Designing an antibody Fv against FK506-binding protein 2

The starting design is an antibody Fv set against the FKBP-type PPIase domain of FK506-binding protein 2 from Kluyveromyces lactis.

Starting design: VH: QVQLVQSGAEVKKPGASVKVSCKASGYTFTDYQIHWVRQAPGQGLEWMGRIFPISGNTKYAPRLQDRVTMTRDTSTSTVYMELSSLRSEDTAVYYCARGDLEGLDYWGQGTTVTVSS VL: DVVMTQSPLSLPVTLGQPASISCKSSQSLEDSQGNSHLNWFQQRPGQSPRRLIYWASNRDSGVPDRFSGSGSGTDFTLKISRVEAEDVGVYYCMQDDWSPSTFGQGTRLEIK

Target: GDVVSVHYTGKLRDSGEIFDSSYNRGVPIQFKLGYSQVISGWDQGILGMCIGEGRTLHIPSELGYGSRGAGSVIPPDADLIFETELVDIQ

Heavy CDR-H2 gathers around target E17, while CDR-H3 lies along the strand bearing target F19 and D20. Light CDR-L1 and CDR-L3 cover the target stretch from G64 to S72. Numbering is sequential along each chain, and binder residues are marked heavy or light. All structures here are modelled, so every binding effect is a prediction, not a measurement. Each variant is compared with its parent, the best design so far.

1. Q: Characterise the binding outcome of heavy D100T. A: Greatly impaired binding is predicted. In CDR-H3, heavy D100 sits close to the like charge of target D20. Threonine removes that charge, yet the variant cannot be placed reliably on the target. The contacts do not explain the loss, and the parent stays.

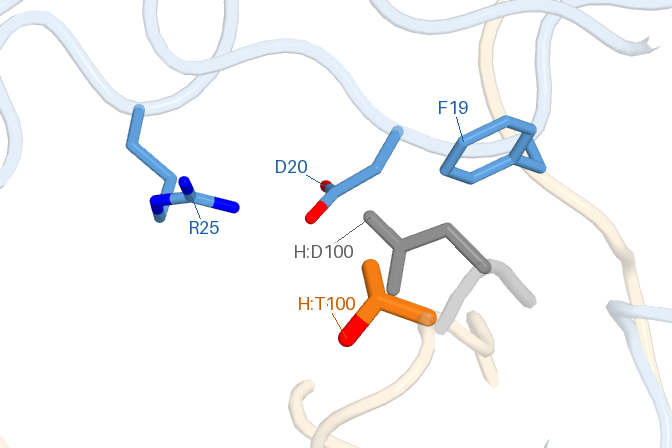
Heavy D100T is shown near target F19, D20 and R25, with the old side chain gray, the new one orange and target residues blue. Throughout, dashed lines are the polar contacts of just the one model drawn; the discussion ignores those that don't recur across predictions.

2. Q: How is binding affected by heavy S55Y? A: Very negatively, in the prediction. Heavy S55, in CDR-H2, rests against target E17 and hydrogen bonds to it. With tyrosine, no dependable binding arrangement emerges, perhaps because the ring is too large for a site that suits a short hydroxyl side chain. Serine stays.

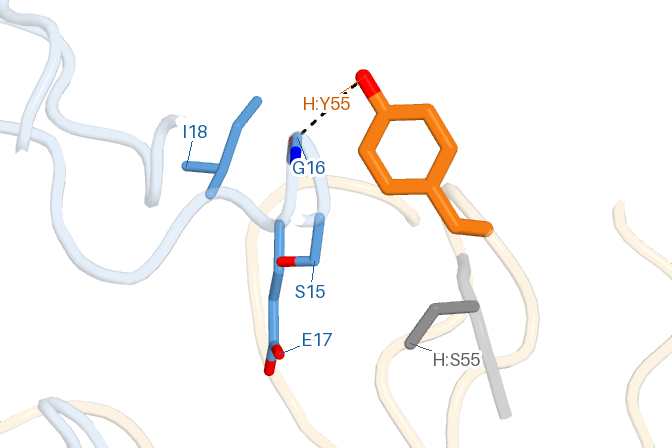
Heavy S55Y is shown with target S15, G16, E17 and I18.

3. Q: Is the heavy I54K + heavy E102Y + light S32N + light S99E variant a poorer binder than the parent? A: No, it is predicted to be a better one. In CDR-H3, heavy E102 forms a salt bridge with target R25 but lies near acidic target D20. Tyrosine rests against both and hydrogen bonds to target Y8 and D20, plausibly replacing repulsion with attraction. Heavy K54 trades contact with target E17 for a hydrogen bond to the target G16 backbone. Light N32 keeps serine's bond to the target G64 backbone and adds contact with target Y65, while light E99 settles against target S72. All four carry forward, with their separate effects unknown.

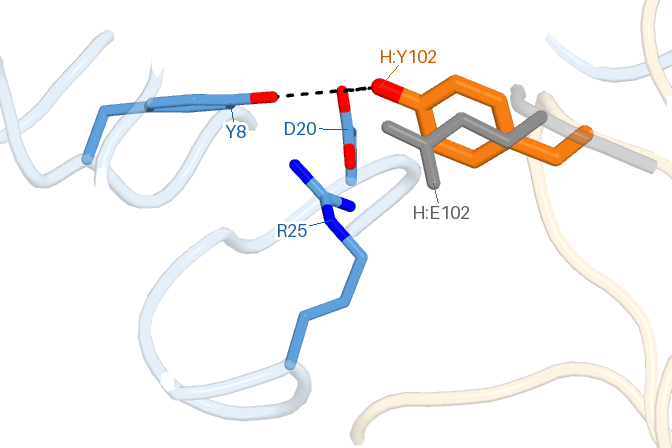
Heavy E102Y is shown with target Y8, D20 and R25.

4. Q: Does heavy Y32F + light S36N sacrifice binding strength? A: No, predicted strength improves. The ring at heavy 32, in CDR-H1, meets target N24 with or without its hydroxyl, and light 36 makes no lasting target contact in either form. Elsewhere, heavy Y102 gains a hydrogen bond to target R25 and loses that to target Y8, and heavy D100 no longer crowds target D20. The benefit may therefore be indirect. Both substitutions are kept.

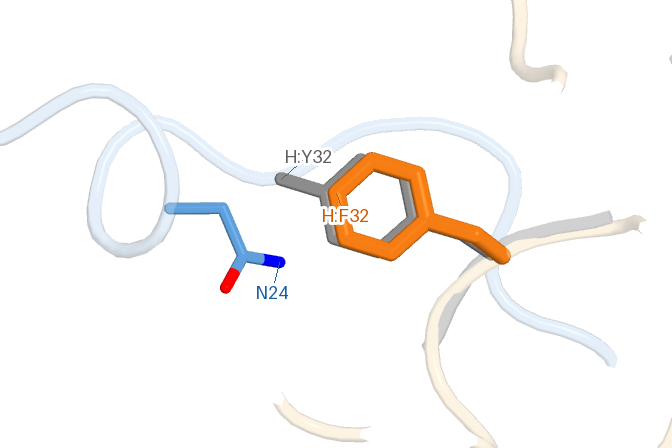
Heavy Y32F is shown beside target N24.

5. Q: Consider heavy F32Y + heavy K54H + heavy D100E + light Q33E. Is it worth making? A: Probably not; binding is predicted to fall sharply, with no trustworthy placement on the target. In the parent, heavy F32 meets target N24, while heavy K54 and D100 only graze the target. Light Q33 hydrogen bonds to the target I39 backbone. Glutamate lacks glutamine's amide donor and would bring charge beside target I39 and Y65, one possible cause among four changes. None is kept.

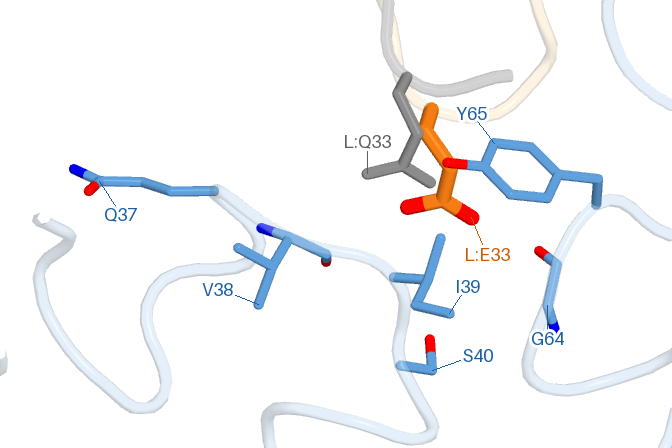
Light Q33E is shown with target V38, I39, S40, G64 and Y65.

6. Q: Characterise the binding outcome of light H37Q. A: Impaired binding is expected. Light H37, in CDR-L1, lies against target A70 and G71, which glutamine hardly reaches. A flat ring probably covers these small loop residues better than a flexible amide does. Histidine stays.

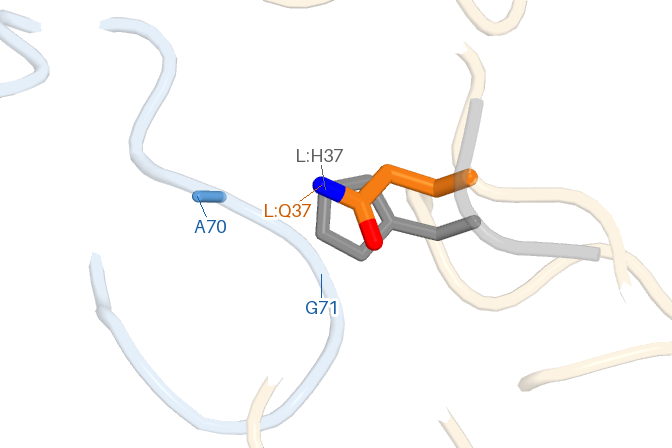
Light H37Q is shown with target A70 and G71.

7. Q: How is binding affected by light P100S? A: Positively, with a large predicted gain. Neither residue at this CDR-L3 position holds a target contact. However, heavy Q33 now meets target S72 and hydrogen bonds to its backbone and side chain, while other contacts lapse, including the backbone bond between heavy L101 and target F19. Removing proline's backbone constraint may let the loops resettle. The variant becomes the parent.

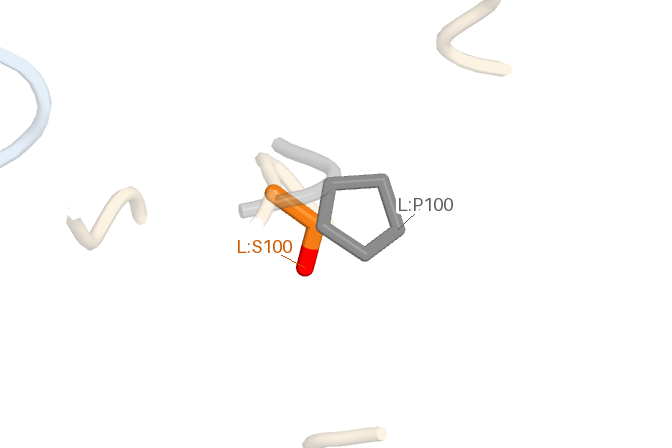
Light P100S is shown with no target residue near enough to draw.

8. Q: Is the light D31F + light N32L variant a poorer binder than the parent? A: Yes, it is modelled as poorer. In CDR-L1, light F31 adds contact with target A70 and light L32 with target I39. But leucine cannot make asparagine's hydrogen bonds to the backbone of target G64 and Y65, and neighbouring light Q33 loses its hold on target I39 and Y65. The added hydrophobic contact seems not to repay these losses. Both substitutions are dropped.

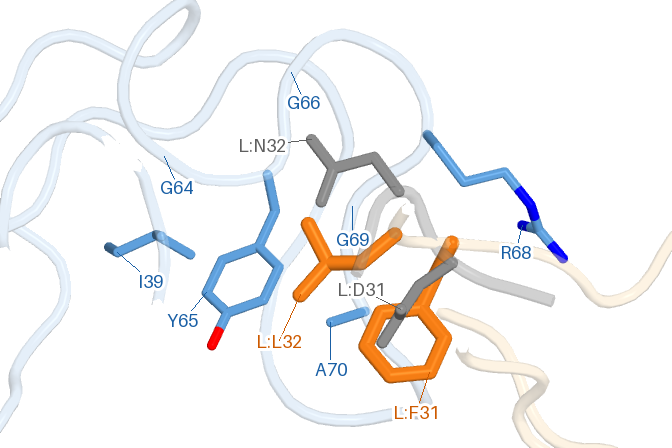
Light D31F + light N32L is shown with target I39, G64, Y65 and A70.

9. Q: Does heavy D31N + heavy D100F sacrifice binding strength? A: Yes, a great deal of predicted strength is lost. Heavy D31 touches target I18 and hydrogen bonds to target N24, whereas asparagine merely brushes target I18. Heavy F100 gains contact with target I18, F19 and D20, but heavy F32, Q33 and L101 each lose packing, suggesting that the bulky ring may displace its neighbours. Either substitution could be responsible, and neither is kept.

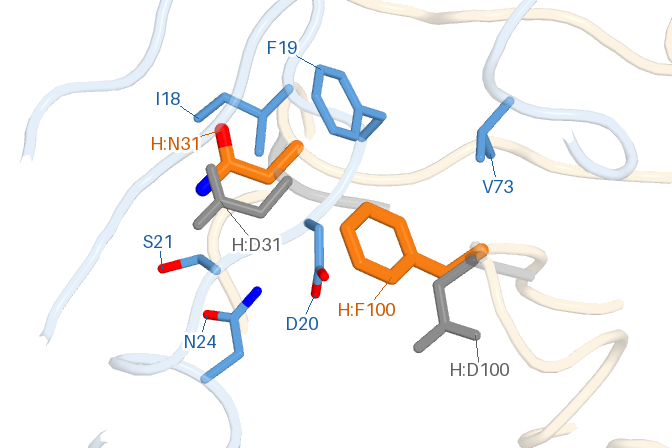
Heavy D31N + heavy D100F is shown with target I18, F19, D20, N24 and V73.

10. Q: Is heavy F32L + light S28T worth making? A: Probably not; binding is predicted to fall. Leucine at heavy 32 loses the ring's contact with target N24. Light S28 hydrogen bonds through its backbone to target R68, which threonine only skims, perhaps because its branching alters the loop. Either loss could matter, and the parent stays.

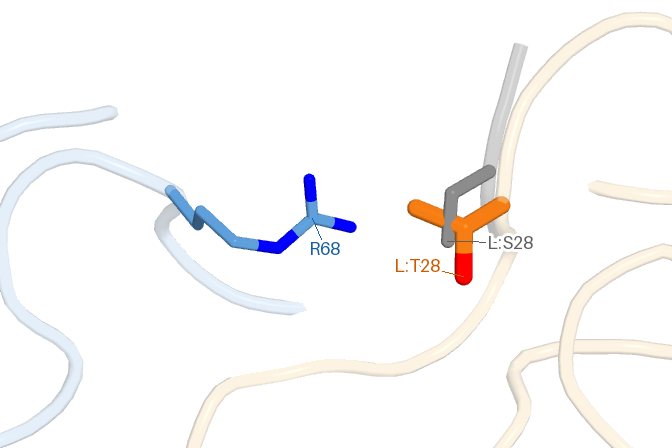
Light S28T is shown beside target R68.

11. Q: Characterise the binding outcome of heavy N57S. A: Essentially unchanged binding is predicted. In this parent, heavy N57 of CDR-H2 only grazes target S15 and E17. The shorter serine makes no lasting contact, but there is apparently little to lose. It is not carried forward.

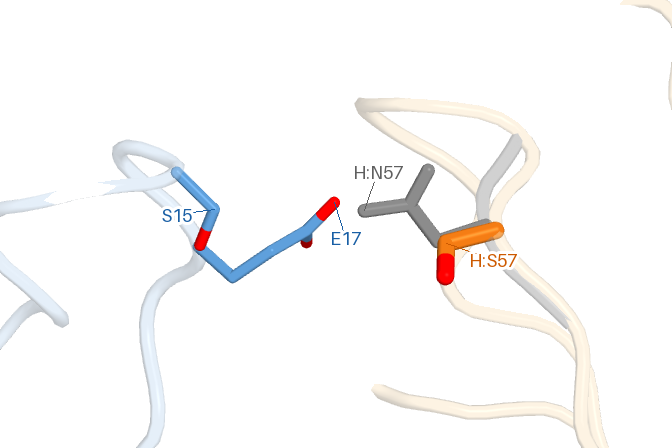
Heavy N57S is shown with target S15 and E17.

12. Q: How is binding affected by heavy P53A + heavy D100T + light D96L? A: Positively, in the prediction. Contacts at these positions hardly change: heavy 53 stays off the target, heavy 100 brushes target S72 and V73, and light 96 rests on target S72. Elsewhere, light W98 gains hydrophobic contact with target L12 and I74, and heavy S55 settles against target E17, while heavy R50 lets go of target S72. This repacking may explain the gain. All three are kept. Heavy D100T alone is strongly unfavourable in variant 1, so its effect probably depends on the surrounding sequence.

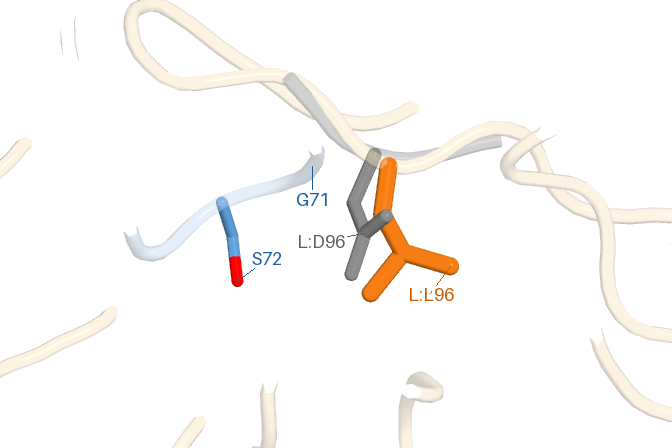
Light D96L is shown with target G71 and S72.

13. Q: Is the light L29D variant a poorer binder than the parent? A: No, it is predicted to be about equivalent. Both leucine and aspartate at this CDR-L1 position lie at the fringe of target R68, and the new negative charge forms no salt bridge. Leucine stays.

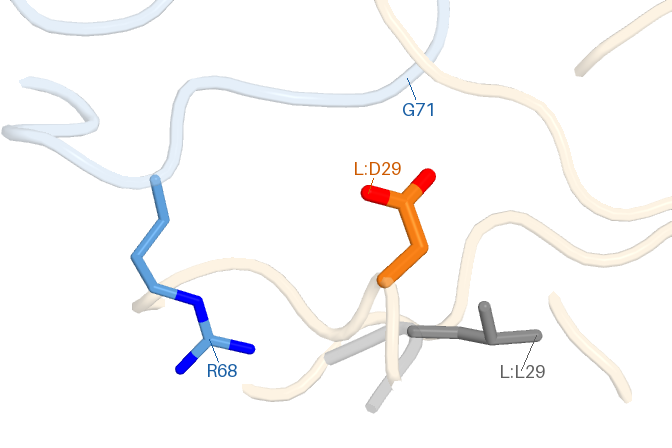
Light L29D is shown with target R68 and G71.

14. Q: Does heavy T100E + light E30L + light Q33Y + light L96D sacrifice binding strength? A: Yes, computed strength drops steeply. Light L30 keeps its backbone bond to target R68, and light Y33 adds hydrogen bonds to the backbone of target S40 and G64. However, light N32 loses its bond to target G64, and heavy Y102 its bond to target D20. Heavy E100 and light D96 also both put negative charge near target S72, where shedding water may be costly. No single cause is isolated, and the parent stays.

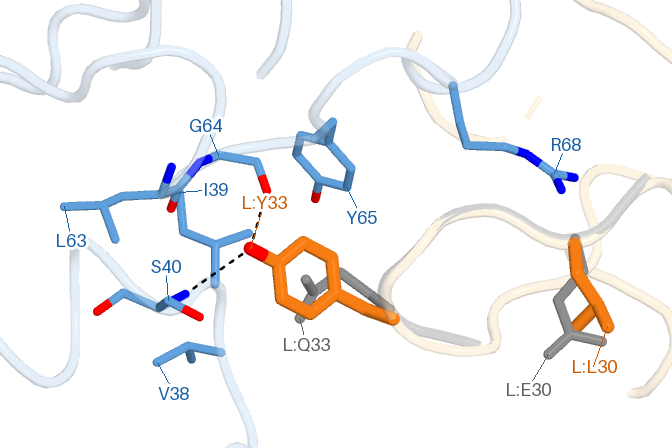
Light Q33Y + light E30L is shown with target I39, S40, G64, Y65 and R68.

15. Q: Would heavy R50S be worth making? A: Not for binding; no real change is expected. Heavy R50, in CDR-H2, scarcely reaches target S72 in this parent, so serine's lack of contact presumably costs little. Arginine stays.

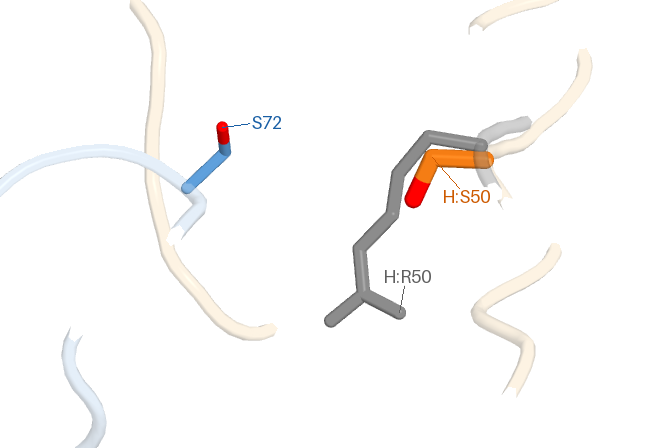
Heavy R50S is shown beside target S72.

16. Q: Characterise the binding outcome of heavy D31L + heavy F52M + light L29F + light D97F. A: Severely impaired binding is predicted, and no reliable complex emerges. The substitutions remove the side chains behind the light D97 salt bridge to target R68, the heavy D31 hydrogen bond to target N24, and the heavy F52 contact with target E17 and V73. Light L29 has little contact to lose. Replacing polar partners with hydrophobic ones is a plausible cause, though unproven. None is kept.

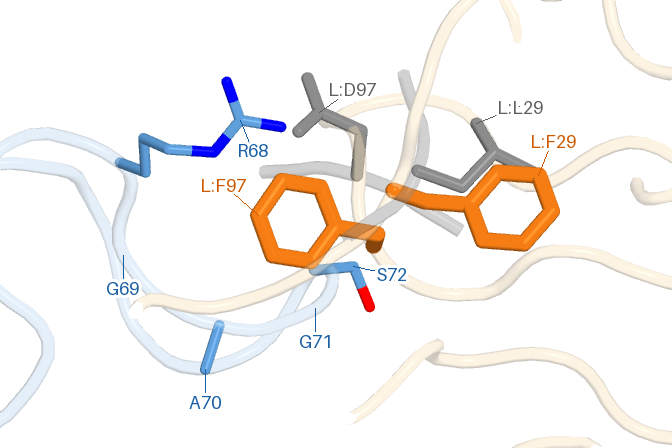
Light D97F + light L29F is shown with target R68, G69, A70, G71 and S72.

The best design is variant 12, predicted to bind far better than the start, with a confidently modelled interface. It carries heavy Y32F + P53A + I54K + D100T + E102Y and light S32N + S36N + D96L + S99E + P100S.

Final design: VH: QVQLVQSGAEVKKPGASVKVSCKASGYTFTDFQIHWVRQAPGQGLEWMGRIFAKSGNTKYAPRLQDRVTMTRDTSTSTVYMELSSLRSEDTAVYYCARGTLYGLDYWGQGTTVTVSS VL: DVVMTQSPLSLPVTLGQPASISCKSSQSLEDNQGNNHLNWFQQRPGQSPRRLIYWASNRDSGVPDRFSGSGSGTDFTLKISRVEAEDVGVYYCMQLDWESSTFGQGTRLEIK

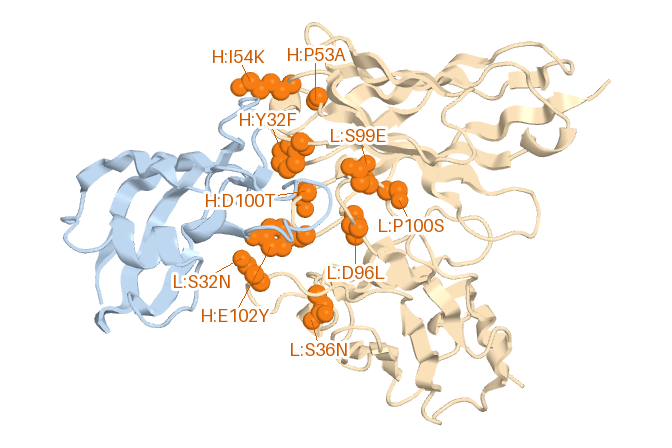
The final complex is shown with the target pale blue, the binder pale orange and side chains that differ from the start as orange spheres.

What does this target want from a binder? Around target E17 to N24, the predictions favour a small hydroxyl at heavy 55, aspartate at heavy 31, aromatic rings at heavy 32 and 52, and tyrosine at heavy 102 as a neutral partner for target D20. Around target I39, G64 and Y65, they favour amides at light 32 and 33, with an acid at light 97 facing target R68. The target loop from A70 to P76 is held by the rings of light H37 and W98, hydrophobic heavy L101 and light L96, and polar heavy Q33. Serine in place of proline at light 100 appears to help indirectly.

Single substitutions support the preferences at heavy 55, light 37 and light 100; the rest are inferred from contacts and combined changes. The predictions disfavour tyrosine at heavy 55, glutamine at light 37, and combinations that enlarge heavy 100 or replace polar partners of the target with hydrophobic side chains.